Q: What surface does this 86-residue minibinder cover on its target, a polymerase nucleotidyl transferase domain-containing protein?

Target: MYDNTELKILEQIYLKPGIHKRELSKQLKLGMPSIDYALKKIESLLKKQKSGNQIRYSLDYSKDALTPLLYNVEYLRLSKLPAKIKLSIKDFLKELKEKPIIVVIFGSYARGNYTKSSDIDILLVYQKVENEKQIENTAKKISMRTGTKINPVYLDYPVFKDSFHDPTKIFFKNLKKDKIILIGIDWWRQLKDEET

Starting binder: MKIELDIFIFPNPDGLFFGIVYEDEDGDPKIHFLDEEEFWAFVKKLIKERDGKALLELDYGFADAMLTLDPDDPNSSGRLKVTIEL

Structure prediction before any mutation:
Amino acid sequence: MYDNTELKILEQIYLKPGIHKRELSKQLKLGMPSIDYALKKIESLLKKQKSGNQIRYSLDYSKDALTPLLYNVEYLRLSKLPAKIKLSIKDFLKELKEKPIIVVIFGSYARGNYTKSSDIDILLVYQKVENEKQIENTAKKISMRTGTKINPVYLDYPVFKDSFHDPTKIFFKNLKKDKIILIGIDWWRQLKDEET
Amino acid sequence: MKIELDIFIFPNPDGLFFGIVYEDEDGDPKIHFLDEEEFWAFVKKLIKERDGKALLELDYGFADAMLTLDPDDPNSSGRLKVTIEL
Repeated sequence: MYDNTELKILEQIYLKPGIHKRELSKQLKLGMPSIDYALKKIESLLKKQKSGNQIRYSLDYSKDALTPLLYNVEYLRLSKLPAKIKLSIKDFLKELKEKPIIVVIFGSYARGNYTKSSDIDILLVYQKVENEKQIENTAKKISMRTGTKINPVYLDYPVFKDSFHDPTKIFFKNLKKDKIILIGIDWWRQLKDEET
Repeated sequence: MKIELDIFIFPNPDGLFFGIVYEDEDGDPKIHFLDEEEFWAFVKKLIKERDGKALLELDYGFADAMLTLDPDDPNSSGRLKVTIEL
């Protein structure tokens, strides 16, 4: 069982792959002994890369034990969003007639730099998209009802998977950096593992 | 054979508590409360068995619960249902 300190460290490493211990200490406002102690507890879930006298940390996505922890990390990140935004996302997902297999918030709400006028950018991955009009109409209806625009982006899974693994696709490079995963956390872990 | 698990999620300052509703051998509804560790062991089992349908149902239940839960309200709860094939 991991406590709040270990989860906060995992969150930082998840969001900033390759982060140094010094930056962890700065971001979490914890002394180096506390950072070292927590890192030791979770080291089996991490990859280390030495760069001079510095150690860089990233997640070891080959570890299926990460998936439960990633559920908690994404919950913590989701809980920081305004209640109005969470309700808009909930209503949108609930009113989709076809259920996507991967759902990811991206853009300013995922980065944390949103404003009152920011769109809710949401990626929807389906086995196969069968009713684009229903997706767009649902987004429009929820946007009008709530006053915050939902911007849906939707793809078939084979296209998503190929693009996920294509390093030339800038959208997907940015998506991997700035996202909150609502649906498909273990699939995302497996896709990340396949990159290596 | 299909089994449906009816899971409740409760916020707690130290973590989440889970309750699984099931029917005993006599058909009576029961609630089994899990600590966080037991629940995540169940999730890890679904991953190892590659039960993608159950994981997707879990994901939707979690997303709905997490979008609904108020972490400052101890009476807040979420619900999800997971079907597993035996």

A: It covers a largely nonpolar patch formed by the target helix bearing Pro68, Tyr71, Tyr75 and Leu78 and the strand bearing Leu182 and Ile183. The binder's first helix lays Trp40 against it, and the second supplies Asp59, Tyr60, Phe62, Met66 and Leu67. All structures and outcomes here are computed predictions, not experimental measurements.

Q: What verdict would you give L55W for binding the target?

A: Favourable; predicted binding goes up, and this variant becomes the working design. Leu55, in the binder's second helix, only grazes the target's Tyr71 and Asp186, and tryptophan holds no lasting contact. Elsewhere, binder Lys44 gains a salt bridge with target Asp64, and binder Met66 meets target Tyr71, so the benefit may be indirect.

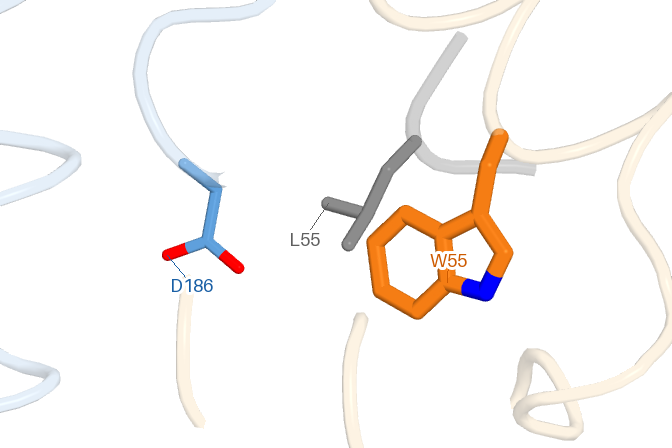
L55W is shown with the old side chain in gray, the new one in orange and target Asp186 in blue. Only one of the repeated predictions is pictured each time, with dashes for its possible hydrogen bonds; the text counts only contacts that most of the models share.

Q: True or false: D72E would cost the binder some of its binding.

A: False; binding is predicted to be retained, and the working design stays as it is. Neither acidic side chain at this binder loop position keeps in touch with the target, which probably explains the indifference.

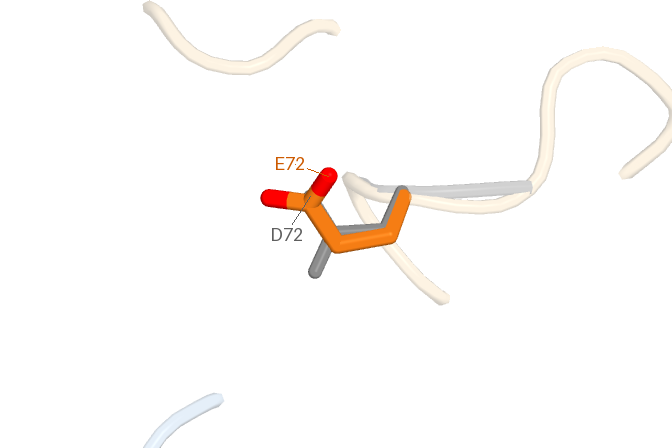
D72E is shown with no target residue near enough to draw.

Q: Does M66V make this a better binder?

A: No, a far worse one in the prediction. Binder Met66 reaches from the second helix to the target's Tyr71, Glu74, Tyr75, Leu78 and Leu182. The valine variant cannot be placed reliably on the target, so its contacts are unknown. A short, branched side chain plausibly leaves this site unfilled, and valine also suits helices less well.

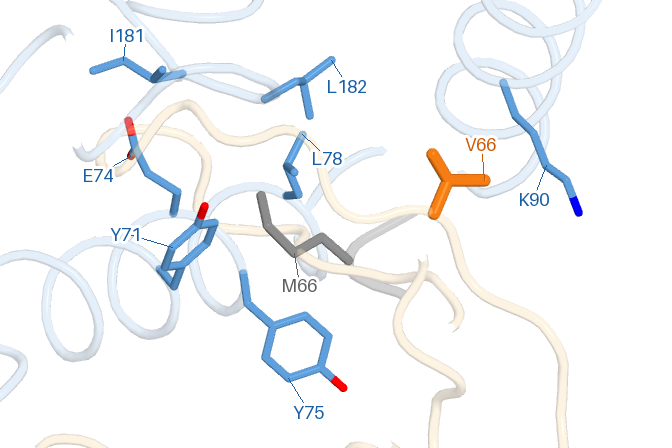
M66V is overlaid on the earlier design's pose, among target residues including Tyr71, Tyr75, Leu78 and Leu182.

Q: Say whether E36Y raises binding.

A: It doesn't; modelled binding is flat, so the mutation is left out. Glu36, in the binder's first helix, rests on target Pro68 and hydrogen-bonds to target Asn72. Tyrosine trades that bond for packing against the target's Pro68, Leu69 and Asn72. Binder Glu37 picks up the target's N-terminus while binder Pro11 leaves target Tyr75, and such gains and losses may cancel.

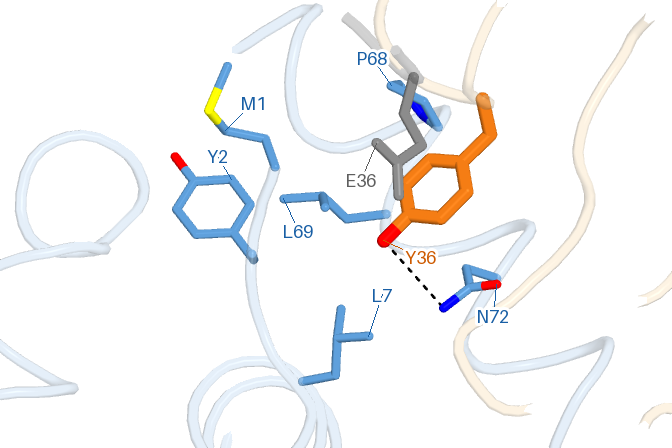
E36Y is shown beside target residues including Pro68, Leu69 and Asn72.

Q: What is your verdict on L16D?

A: Unfavourable; predicted binding falls steeply. Leu16, in a binder loop, lies against target Tyr75 while its backbone hydrogen-bonds to target Asn72. Aspartate merely brushes both, and the backbone bond from binder Leu69 to target Tyr75 disappears too. A short, charged group is probably a poor partner for that aromatic ring.

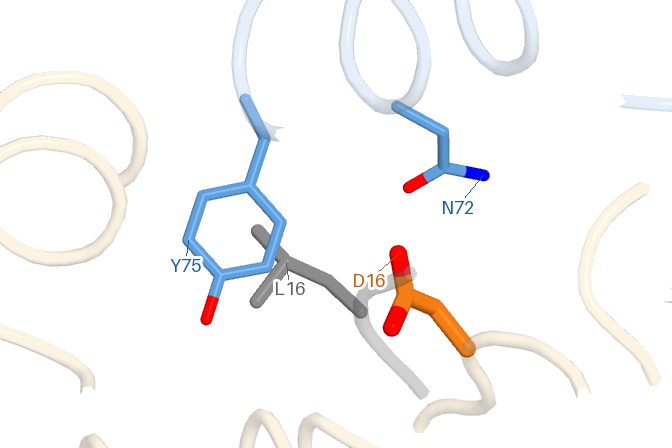
L16D is shown with the target's Asn72 and Tyr75.

Q: True or false: G15N would cost some binding.

A: True, a great deal is predicted to be lost. Gly15, in the same binder loop, skims the target's Asn72, Tyr75 and Leu76; asparagine skims only Asn72. The binder's Pro11 and Leu69 also lose contacts with target Tyr75. The loop may need glycine's small size or backbone freedom to sit this close.

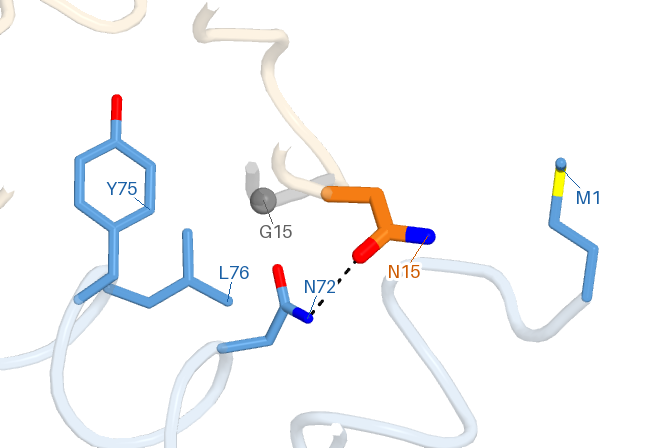
G15N is shown with the target's Met1, Asn72, Tyr75 and Leu76.

Q: Does D14F make it a better binder?

A: No, it is expected to be a worse one. Both aspartate and phenylalanine at this binder loop position lean on target Asn4, and binder Trp55 even gains contact with target Asp186. The contacts don't explain the loss, though a bulky ring may be awkward at this polar edge.

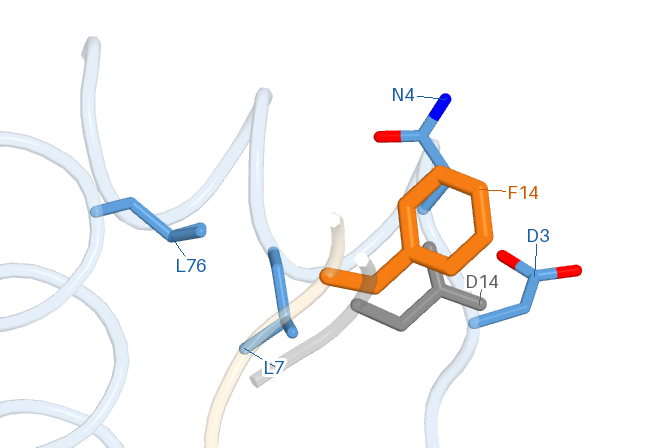
D14F is shown with the target's Asp3, Asn4, Leu7 and Leu76.

Q: Say whether L16A raises binding.

A: It doesn't; it lowers computed binding sharply. Alanine keeps the backbone bond that binder Leu16 makes to target Asn72, but no longer reaches target Tyr75. Binder Trp40 also loses the target's Thr67 and Asp186. Taken with L16D, this suggests that the backbone bond is not enough without a nonpolar side chain covering the tyrosine.

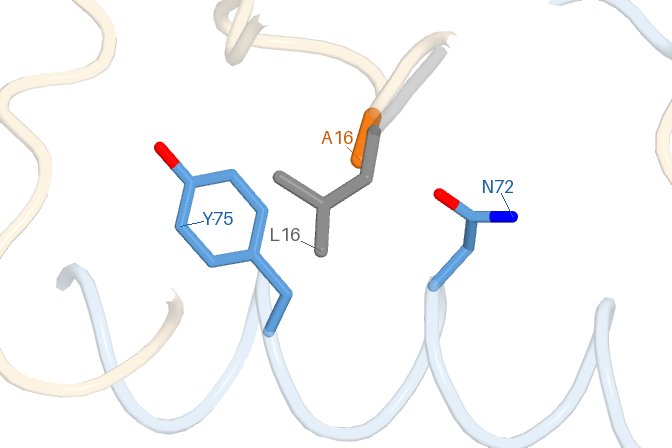
L16A is shown beside the target's Asn72 and Tyr75.

Q: How would you judge E36M?

A: Favourable; predicted binding rises, and the working design is now L55W/E36M. Binder Glu36 gives up its hydrogen bond to target Asn72, and methionine settles across the target's Pro68, Tyr71 and Asn72. Binder Glu37 gains packing with the target's Tyr2 and Pro68, and binder Pro13 gains a backbone bond to target Asn4. A side chain without the polar tip of glutamate or tyrosine seems to suit these proline and tyrosine rings.

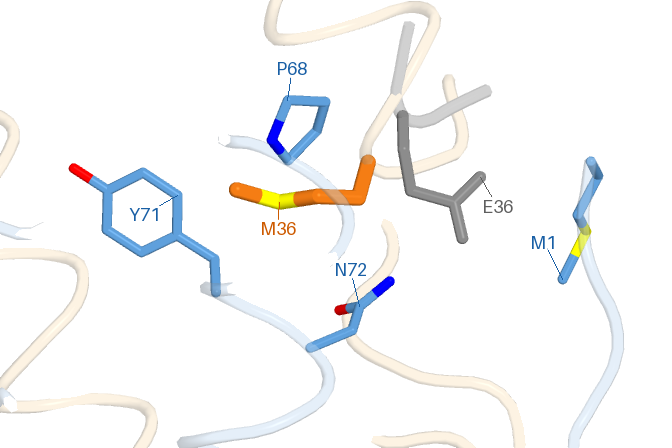
E36M is shown with the target's Met1, Pro68, Tyr71 and Asn72.

Q: True or false: F62I would weaken binding.

A: False; it gains binding in the prediction, making the working design L55W/E36M/F62I. Both side chains reach from the binder's second helix to target Tyr71, and the new contact lies elsewhere, between binder Leu67 and target Leu78. The smaller isoleucine perhaps lets the helix seat more snugly.

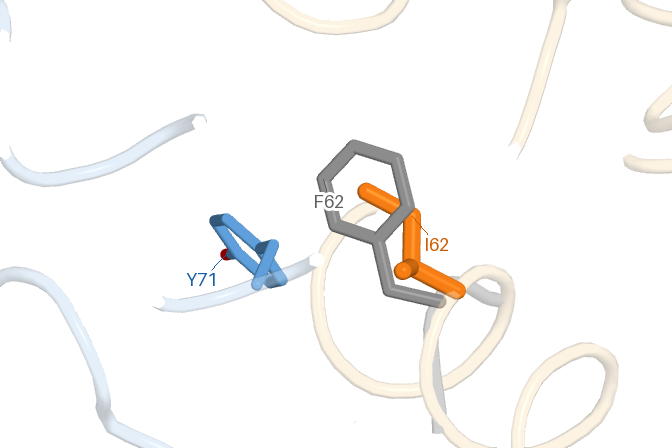
F62I is shown with target Tyr71.

Q: Does L67R improve the binder?

A: No, it is predicted to be much worse. Leu67, on the binder's second helix, nestles among the target's Leu78, Lys86, Ile89, Lys90 and Leu182. Arginine loses Lys86 and Leu182 from that set, and binder Ala63 leaves target Ile183. A positive charge is probably unwelcome in a greasy site flanked by lysines.

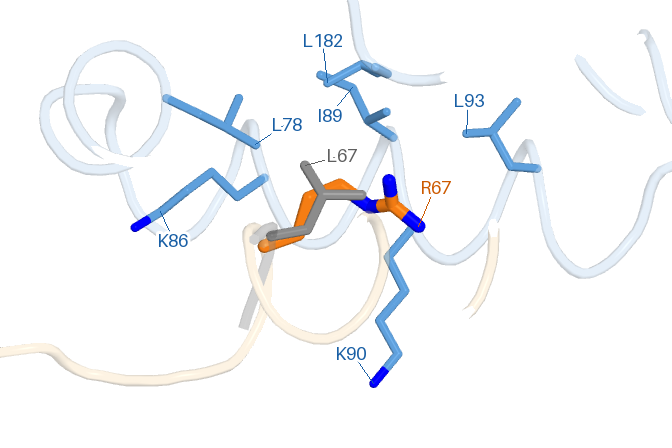
L67R is shown among target residues including Leu78, Lys86, Ile89, Lys90 and Leu182.

Q: Say whether P13I increases binding.

A: It doesn't; predicted binding is level, and proline stays. This binder loop position bonds to target Asn4 through its backbone, which isoleucine does too, so the side chain seems to matter little. A new bond from binder Glu37 to the backbone of target Tyr2 brings no evident benefit.

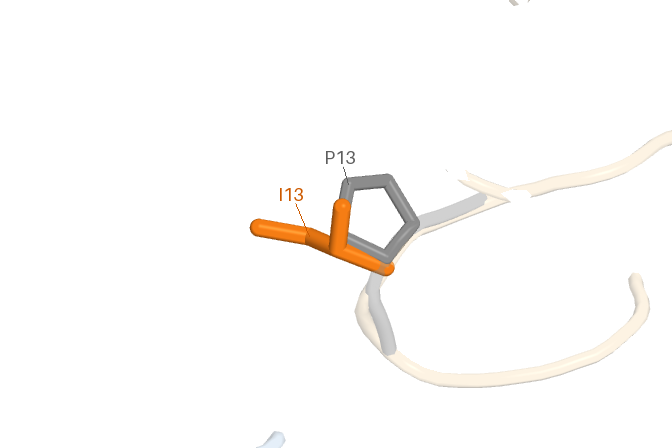
P13I is shown without target residues, none being close enough to draw.

Q: What verdict does D14G get?

A: Neutral; computed binding is flat, and the mutation is not kept. In the working design, binder Asp14 touches target Asp3 and hydrogen-bonds to the backbone of target Asn4. Glycine only grazes the target's Leu7, Asn72 and Leu76, and binder Pro13 loses its backbone bond. Those edge contacts appear dispensable, hinting that D14F suffers from added bulk more than from lost charge.

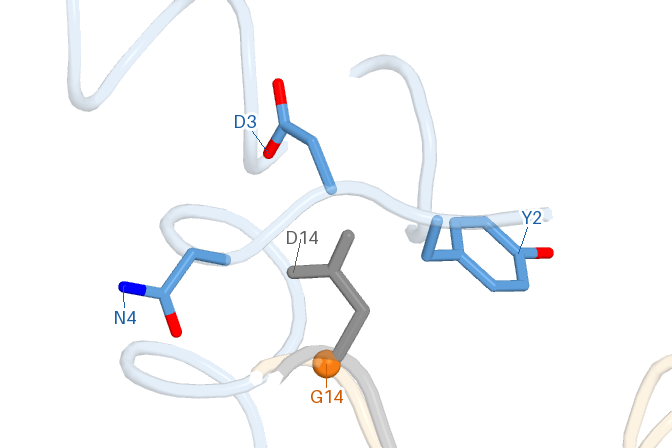
D14G is shown with the target's Tyr2, Asp3 and Asn4.

Q: True or false: M36F would give up some binding.

A: False; modelled binding holds, though without a gain methionine stays. Phenylalanine keeps binder Met36's packing against the target's Pro68 and Tyr71 and drops the contact with Asn72. Nonpolar cover of those rings seems to be what counts here.

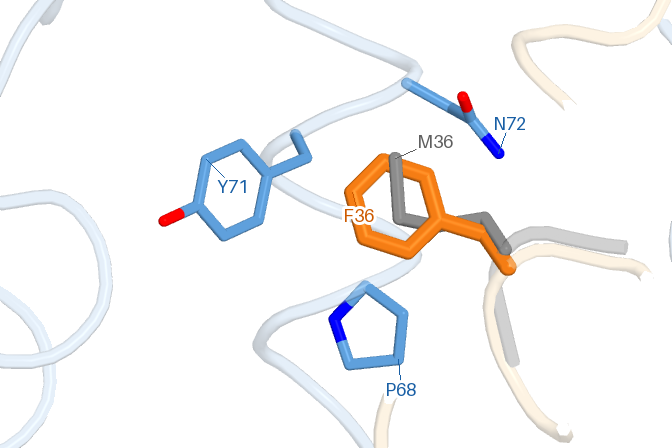
M36F is shown with the target's Pro68, Tyr71 and Asn72.

Q: Does P71L make for a better binder?

A: No, a worse one by prediction. Pro71, in the loop after the binder's second helix, sits against the target's Tyr75, Leu76 and Ser79. Leucine touches the same residues, but binder Leu69 loses its backbone bond to target Tyr75. Proline's rigidity may hold the loop in the shape that bond requires.

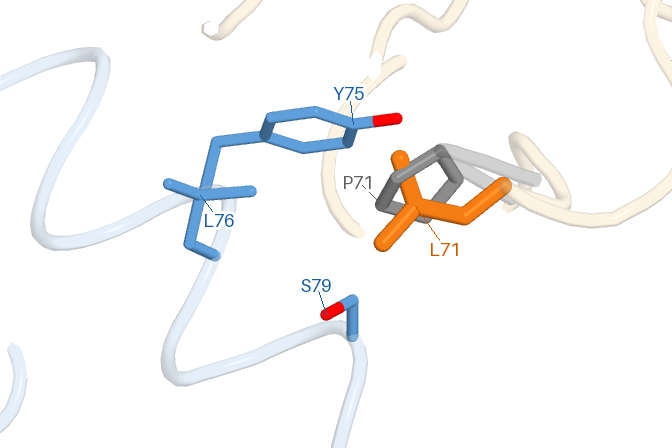
P71L is shown with the target's Tyr75, Leu76 and Ser79.

Q: Say whether L16M raises binding.

A: It doesn't; expected binding is about the same, and leucine remains. Like binder Leu16, methionine covers target Tyr75 and keeps the backbone bond to target Asn72. It also reaches target Tyr71, while binder Leu67 loses target Leu78. This fits a position that needs a sizeable nonpolar side chain but tolerates different shapes.

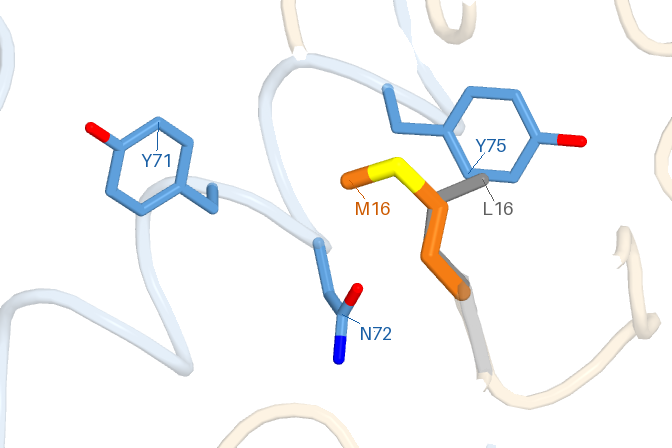
L16M is shown with the target's Tyr71, Asn72 and Tyr75.

Q: What verdict would you give D59E?

A: Neutral; predicted binding is flat, so aspartate stays. Asp59, in the binder's second helix, rests on target Ile183 and hydrogen-bonds to target Tyr71 and the backbone of target Gly184. The longer glutamate keeps all but the tyrosine bond, which therefore seems not to be essential.

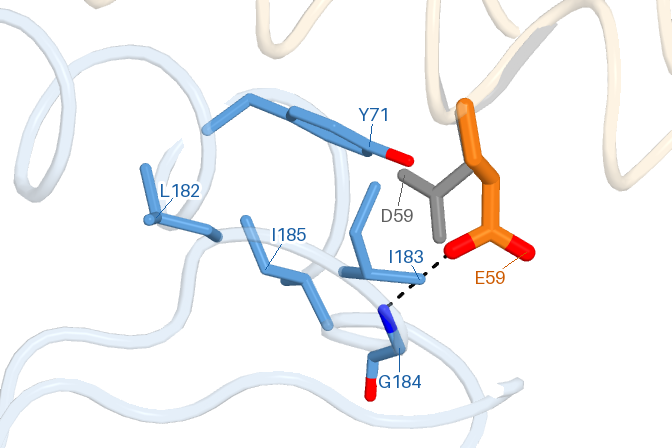
D59E is shown with target residues including Tyr71, Ile183 and Gly184.

Q: Which design comes out best overall?

A: L55W/E36M/F62I, which is predicted to bind far better than the starting binder and has a confidently modelled interface.

Final sequence: MKIELDIFIFPNPDGLFFGIVYEDEDGDPKIHFLDMEEFWAFVKKLIKERDGKAWLELDYGIADAMLTLDPDDPNSSGRLKVTIEL

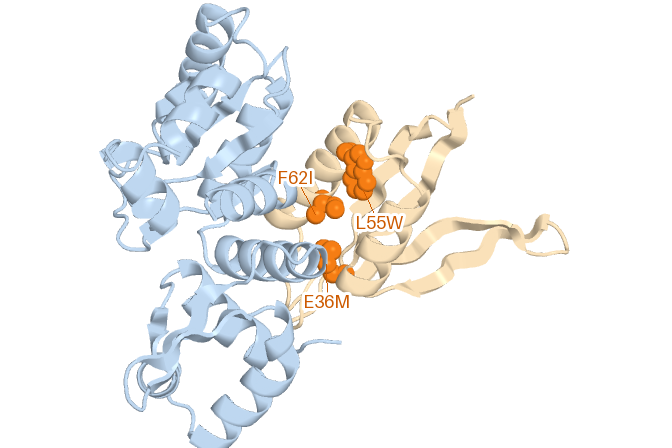
The final complex is shown with the target in pale blue, the binder in pale orange and the side chains that differ from the start as orange spheres.

Q: What does this target want from a binder?

A: The predictions favour nonpolar cover along the target helix from Pro68 to Leu78 and across to Leu182. On the binder, that means leucine or methionine at 16, methionine or phenylalanine at 36, isoleucine over phenylalanine at 62, methionine at 66 and leucine at 67. Binder Trp55 is favoured too, though its role is unclear, and the binder's Gly15 and Pro71 seem to shape the loops around target Tyr75.

Either acidic residue serves at binder position 59. The modelled interface also includes packing by the binder's Trp40 and Tyr60, and salt bridges from binder Lys44 to target Asp64 and from binder Asp64 to target Lys90, although no variant tests these positions.

The predictions argue against short side chains at binder positions 16 and 66, charge in place of Leu16 or Leu67, a bulky ring at 14, and disturbing the loop glycine at 15 or proline at 71.